A binder at this site has to cover exposed β-strands where hydrophobic side chains lie among charged ones, with a loop running alongside. The chemical problem is to bury the greasy surface without stripping water from polar groups that then find no partner. The target is an ASCH domain-containing protein from Pseudomonadota, and the binder is a nanobody.

Target: MIHRLKILPEYFEAVKQKVKRAEFRKNDRDFKVGDLLLLEEYDKTNNQYTGRFILVRITHVTDLADWAAGYVMLSIDNLSSGKALRVTKSNER

Starting nanobody: QLQLVESGGGLVQAGGSMRLSCAASRNIADALGGWHRQAPGKQRELVADIDGTKTNYADSVKGRFTISRDNTKNTVYLQMNSLKVEDTAVYYCIAFDFDGRKEYWGQGTQVTVSS

Structure prediction before any mutation:
Amino acid sequence: MIHRLKILPEYFEAVKQKVKRAEFRKNDRDFKVGDLLLLEEYDKTNNQYTGRFILVRITHVTDLADWAAGYVMLSIDNLSSGKALRVTKSNER
Amino acid sequence: QLQLVESGGGLVQAGGSMRLSCAASRNIADALGGWHRQAPGKQRELVADIDGTKTNYADSVKGRFTISRDNTKNTVYLQMNSLKVEDTAVYYCIAFDFDGRKEYWGQGTQVTVSS
Repeated sequence: MIHRLKILPEYFEAVKQKVKRAEFRKNDRDFKVGDLLLLEEYDKTNNQYTGRFILVRITHVTDLADWAAGYVMLSIDNLSSGKALRVTKSNER
Repeated sequence: QLQLVESGGGLVQAGGSMRLSCAASRNIADALGGWHRQAPGKQRELVADIDGTKTNYADSVKGRFTISRDNTKNTVYLQMNSLKVEDTAVYYCIAFDFDGRKEYWGQGTQVTVSS
């Protein structure tokens, strides 16, 4: 499974540099070890995606029921990153 | 638009080997490629994937299965060795296109491991 998640720019940069290796998220998608997160950088001030993304793999799921019911901490390992293309015109295949 | 076509599935005896191929309709060098499977009555599960040189395997197949790709042929392979009856499933090729942020699936190929 690939789960698309918004990430604020300061956290995006920390994940890209491998300083931040976990995500704290509501478990509204049944996150499992081996699943992928597509972390899409989102500028909350302007309500828009910047176009930058990082693909990460969930390596461990910590249930946070004793601290924050319904939330999990997702340990992550970085894969590819880049910047999404602008809206592409309808075309071929 | 990206089309994925699996081949190589079929019937094999336990302990045997089989190689699955997934041919893509265009260049997938910059895509994540992978294989998932679904056994009867079970949820679809990851088998293996590859992104650049980084490979990942489900614990149940580590040491027995090898994912690879040939970017000159736009093809992702799954070499399956030491097959077990528990490996019986429909195997789906997946590709994730980073540029379009789209996930593509093949139609699946049946792998049946008999004891």

All structures and outcomes here are computational predictions, not measurements. Numbering is sequential along each chain and follows no antibody scheme. Each variant is built on and compared with the template, meaning the best design so far.

At the start, the binder's CDR1 rests Leu32 on target Leu36. CDR2 meets target Arg57 and the strand from Asn78 to Ser80, while CDR3 lays Phe96 and Phe98 on the hydrophobic surface and pairs Arg101 with target Glu40.

The pair p.Leu32Ile/p.Lys54Arg renders the binder less potent in the prediction. In the template, Leu32 touches target Leu36, and Lys54 lies against target Leu79 while hydrogen-bonding to the Asn78 backbone. Both mutations are conservative, yet the variant cannot be placed reliably, so neither can be singled out.

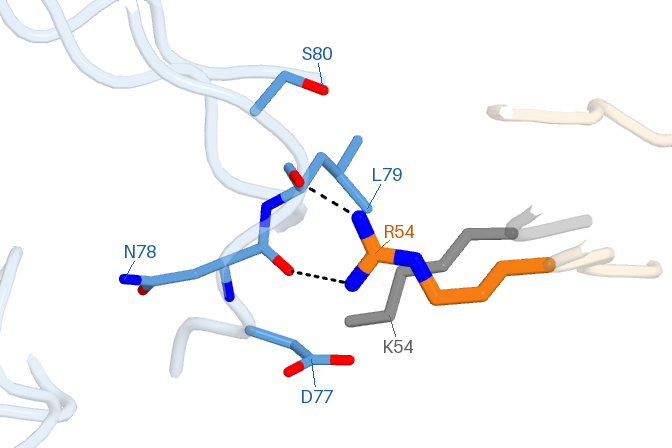
The p.Lys54Arg site, with the old side chain gray, the new one orange, and target Asp77, Asn78, Leu79 and Ser80 blue. Dashes in these pictures mark polar contacts in a single prediction; some don't hold up in repeat predictions, and the text doesn't count them.

With p.Gly100Ala on the binder, predicted affinity roughly matches the template's. Neither glycine nor alanine makes a lasting target contact at this CDR3 position, so the methyl group seems merely tolerated. The template keeps glycine.

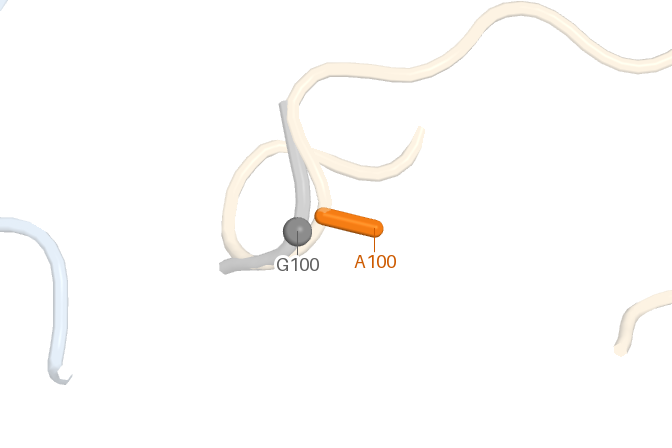
The p.Gly100Ala site, with no target residue near enough to draw.

The modelled interaction between the target and the p.Asp51Ile variant benefits. In CDR2, Asp51 hydrogen-bonds to target Ser80, including its backbone, whereas isoleucine packs against Leu79 and Ser80. A hydrocarbon is probably cheaper than a carboxylate to bury beside a leucine.

The pose also shifts. Binder Lys54 gains a hydrogen bond to the target Leu79 backbone, and Phe98 exchanges target Ser80 for Leu38. Binder Arg101 leaves Leu38 and trades its backbone hydrogen bond with target Arg4 for packing. This becomes the template.

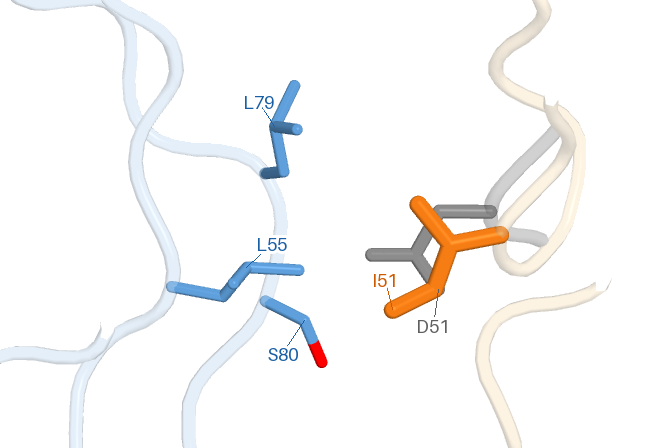
The p.Asp51Ile site beside target Leu55, Leu79 and Ser80.

The p.Leu32Lys variant is one to drop, as it is predicted to bind far worse. Binder Leu32 now sits against target Ile2 and Leu36, and with lysine no dependable pose emerges. The likely cost is putting a charge between two aliphatic side chains.

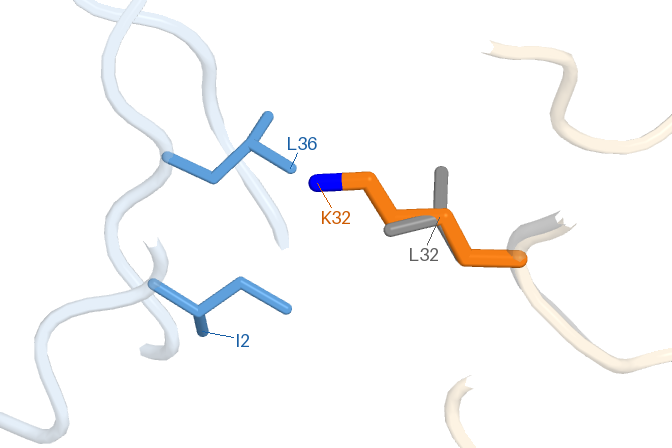
The p.Leu32Lys variant laid onto the template's pose, near target Ile2 and Leu36.

Here is how p.Asp99Arg/p.Arg101Tyr fares: it is expected to bind worse. Binder Arg99 still touches target Leu85 but lacks aspartate's hydrogen bond to its backbone. Tyr101 packs against target Arg4, Leu38, Glu40 and Ala84, but offers Glu40 a hydrogen bond in place of a salt bridge. The binder also loses Lys54's bond to target Leu79 and Phe98's contact with target Leu38. Broader packing apparently fails to repay these losses.

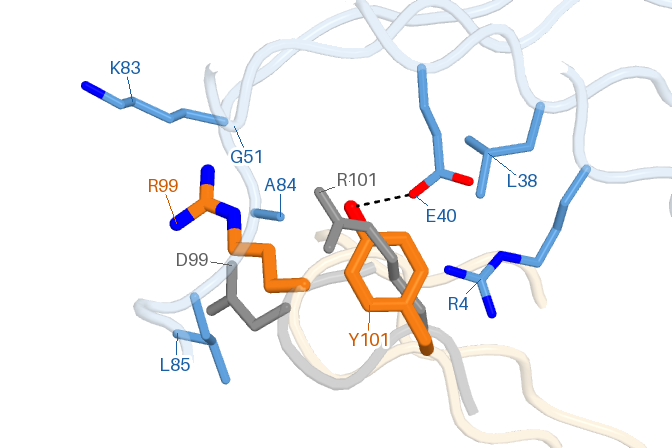
The p.Asp99Arg/p.Arg101Tyr sites, with target residues including Arg4, Leu38, Glu40 and Leu85.

The combination p.Ile51Val/p.Arg101Glu leaves the binder with lower computed potency. The shorter Val51 touches target Leu55 instead of Leu79 and Ser80. Binder Arg101 pairs with target Glu40 while sitting near the like-charged Arg4, and glutamate reverses this, pairing with Arg4 beside Glu40, so a repulsion presumably remains. Binder Leu32 and Phe98 also lose target Leu36 and Leu38, respectively. Either mutation could be responsible.

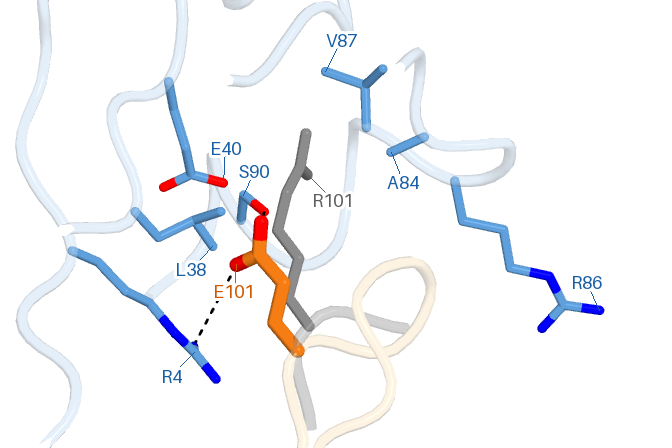
The p.Arg101Glu site, with target residues including Arg4, Leu38 and Glu40.

With p.Lys54Ile/p.Asp99Val, predicted affinity falls far below the template's. Binder Lys54 hydrogen-bonds to the target backbone at Asn78 and Leu79, and Asp99 does so at Leu85. Aliphatic side chains cannot make these bonds, which may be why no convincing complex is found.

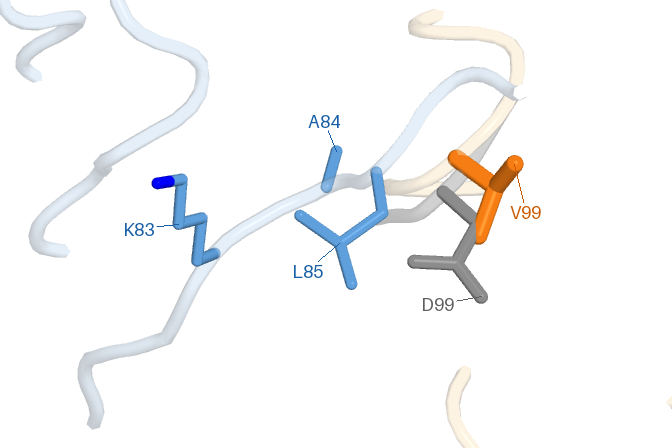
The p.Asp99Val site beside target Lys83, Ala84 and Leu85.

The target's computed interaction with the p.Asn56Tyr variant improves. Asn56 in CDR2 touches only target Arg57, while tyrosine keeps that contact and reaches Gly34. A glycine leaves the strand's backbone exposed, plausibly making a good seat for a flat ring. Tyr56 joins Ile51 in the template.

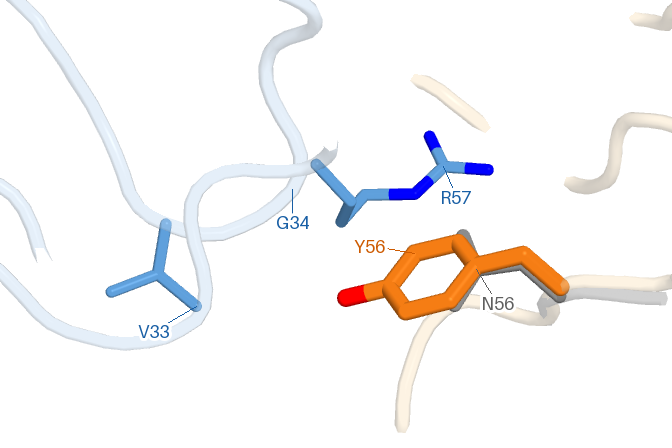
The p.Asn56Tyr site beside target Val33, Gly34 and Arg57.

The p.Lys54Trp/p.Asp99Phe variant is a discard, with far weaker predicted binding. The side chains that bond to the backbone of target Asn78, Leu79 and Leu85 are again removed, and again the pose is uncertain. Aromatic bulk seems no substitute, though the two positions' shares cannot be separated.

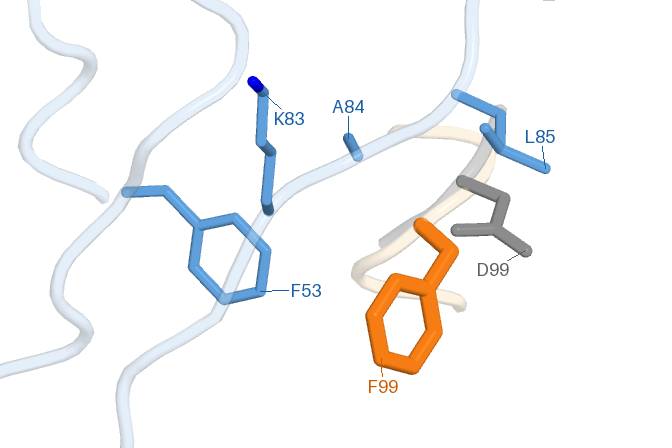
The p.Asp99Phe site with target Phe53, Lys83, Ala84 and Leu85.

The story with p.Phe98Trp/p.Arg101Pro is that it binds worse in the model. Tryptophan keeps phenylalanine's contacts with target Phe53 and Leu55 but misses Leu38. Proline touches Leu38, yet gives up arginine's packing on target Arg4, its salt bridge to Glu40 and its hydrogen bond to the target Gly51 backbone. Binder Ile51 also slips off target Ser80. Any of these losses could contribute.

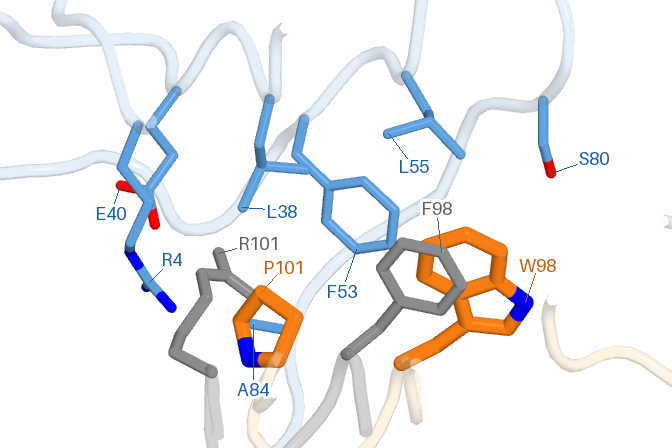
The p.Phe98Trp/p.Arg101Pro sites, with target residues including Leu38, Glu40, Phe53 and Leu55.

Introducing p.Phe96Gln/p.Gly100Pro is predicted to make the binder less potent. Phe96 covers target Ile2 and Leu38, whereas glutamine finds no stable partner. Pro100 picks up target Arg86 and binder Asp99 reaches target Ala84, but Lys54 loses its bond to target Leu79. Uncovering the hydrophobic patch is a plausible cause, although proline may also constrain CDR3 unfavorably.

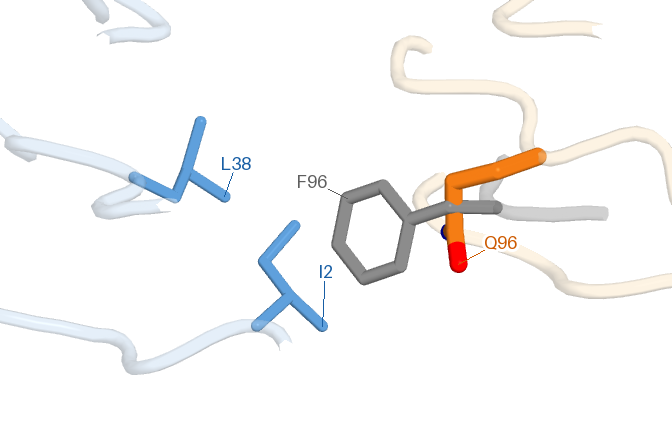
The p.Phe96Gln site beside target Ile2 and Leu38.

With p.Gly100Ala/p.Glu103Thr on the binder, computed affinity rises above the template's. Ala100 only grazes target Arg86, and Thr103, like the glutamate before it, only brushes target Ile2, so direct contacts explain little. The effect may be indirect: binder Arg101 gains a hydrogen bond to the target Arg86 backbone, while losing its packing on Glu40 but keeping the salt bridge. Alanine alone was neutral on an earlier template, which hints at Thr103 or the combination. Both mutations are carried forward.

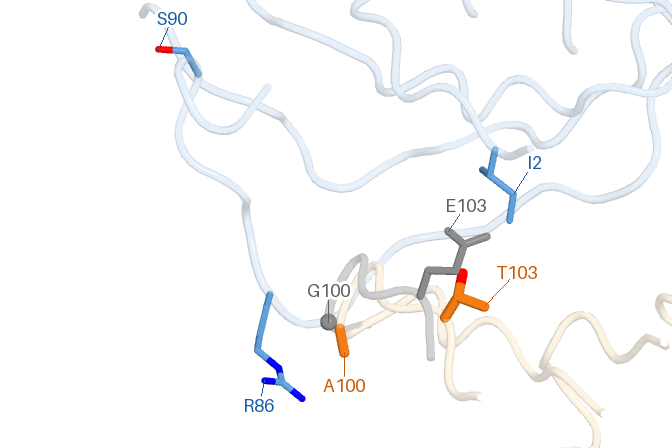
The p.Gly100Ala/p.Glu103Thr sites with target Ile2, Arg86 and Ser90.

The predicted interaction between the target and the p.Phe98His variant suffers badly. Phenylalanine spans target Leu38, Phe53 and Leu55, while histidine retains only Phe53, and binder Arg101 loses its bond to target Arg86. The polar imidazole is probably costly to bury on this patch.

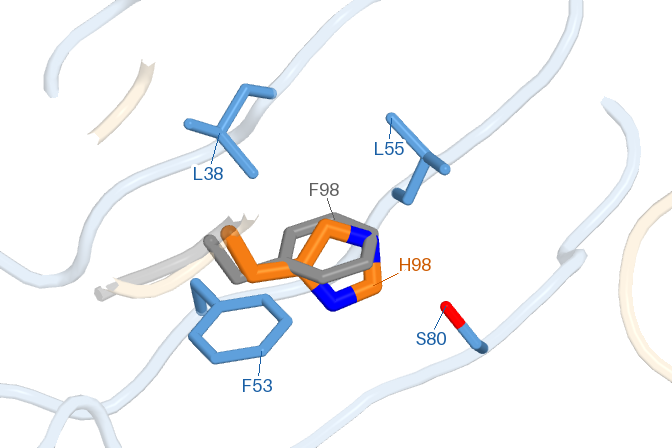
The p.Phe98His site with target Leu38, Phe53, Leu55 and Ser80.

The p.Asp99Glu/p.Arg101Asn variant is another to drop, being expected to bind far worse. Binder Glu99 keeps the charge and the packing on target Leu85 but loses aspartate's hydrogen bonds to the Leu85 and Arg86 backbone, suggesting that length matters. Asn101 preserves only arginine's hydrogen bond to target Thr88, forfeiting Arg4, Arg86 and the Glu40 salt bridge. The damage may come from either or both.

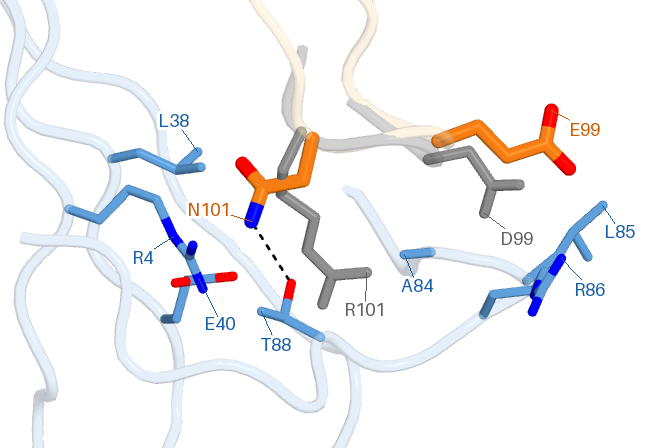
The p.Asp99Glu/p.Arg101Asn sites, with target residues including Glu40, Leu85, Arg86 and Thr88.

As for p.Ile51Leu/p.Asp99Ser, it is modelled to bind worse. Leucine only skims target Leu55, Leu79 and Ser80, where isoleucine packs against the latter two, and serine loses aspartate's hold on the target loop. Binder Lys54 loses its bond to target Asn78 and its packing on Leu79, and Arg101 its bond to target Arg86. A new contact between binder Leu46 and target Gly34 evidently does not compensate.

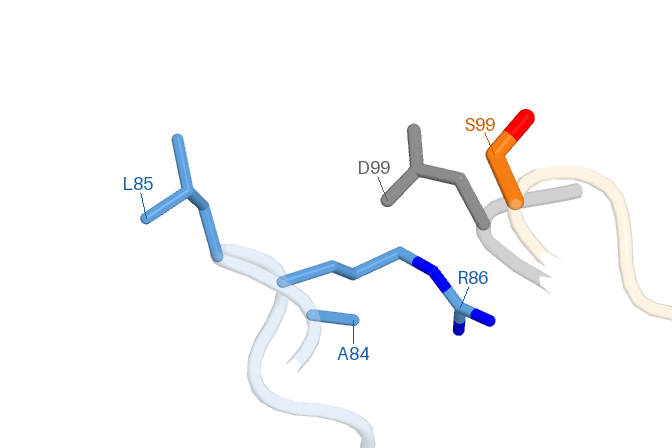
The p.Asp99Ser site beside target Ala84, Leu85 and Arg86.

The mutation p.Phe98Ile leaves predicted potency about where it was, and the template keeps phenylalanine. Isoleucine touches target Phe53 but not Leu38 or Leu55. Binder Phe96 also loses target Leu38, and Lys54 its bond to target Leu79. The contacts do not explain this tolerance, but since histidine likewise keeps only Phe53 and fares far worse, nonpolar character may matter more here than a ring.

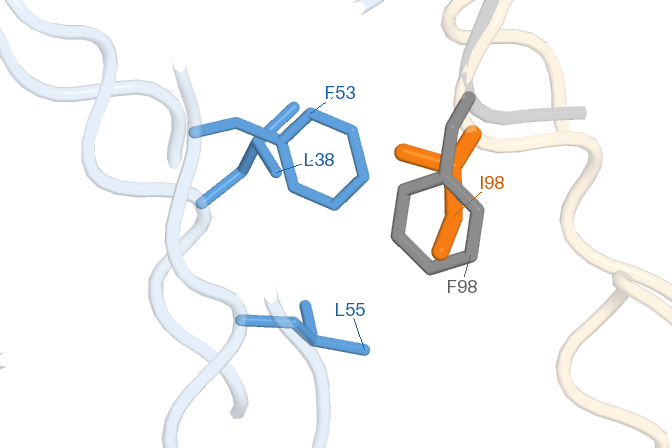
The p.Phe98Ile site beside target Leu38, Phe53 and Leu55.

With p.Asp49Lys, expected affinity drops sharply relative to the template. Asp49 in CDR2 forms a salt bridge with target Arg57, and the lysine variant has no trustworthy pose. Reversing the charge probably turns an attraction into a repulsion.

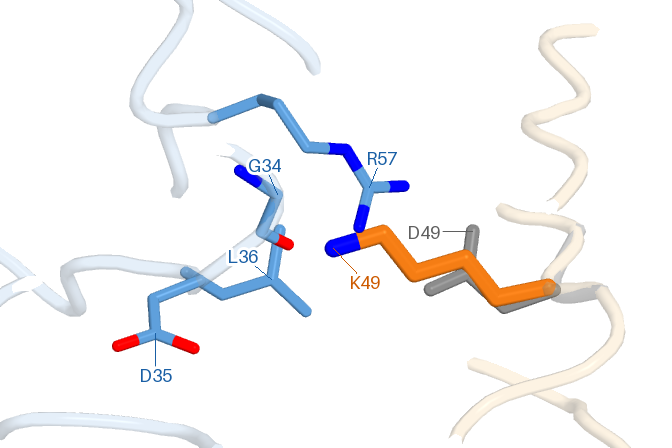
The p.Asp49Lys variant laid onto the template's pose, near target Gly34, Asp35, Leu36 and Arg57.

The best design overall is p.Asp51Ile/p.Asn56Tyr/p.Gly100Ala/p.Glu103Thr. It has a confidently modelled interface and is predicted to bind far better than the start.

Final nanobody: QLQLVESGGGLVQAGGSMRLSCAASRNIADALGGWHRQAPGKQRELVADIIGTKTYYADSVKGRFTISRDNTKNTVYLQMNSLKVEDTAVYYCIAFDFDARKTYWGQGTQVTVSS

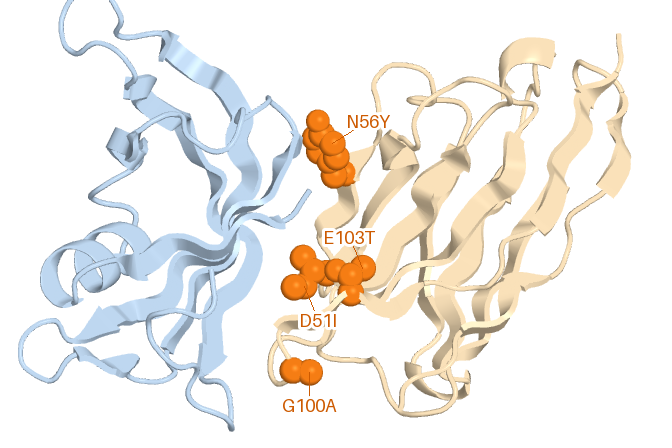
The whole final complex, with the target pale blue, the binder pale orange and the side chains that differ from the start as orange spheres.

For this target, the predictions favor nonpolar cover over the strands. That means binder Leu32 on target Leu36, Ile51 on target Leu79 and Ser80, Phe96 on target Ile2 and Leu38, and phenylalanine or isoleucine at binder position 98 against target Phe53. They also favor Tyr56 across target Gly34 and Arg57, and Ala100 together with Thr103 at the binder's margin.

Around that cover they favor matched polar partners: salt bridges from binder Asp49 and Arg101 to target Arg57 and Glu40, respectively, and hydrogen bonds from binder Lys54 and Asp99 to the target backbone. They argue against a positive charge at binder position 32 or 49 and against histidine at 98. Replacing binder Lys54, Phe96, Asp99 or Arg101 also looks unfavorable, although that evidence comes entirely from paired mutations.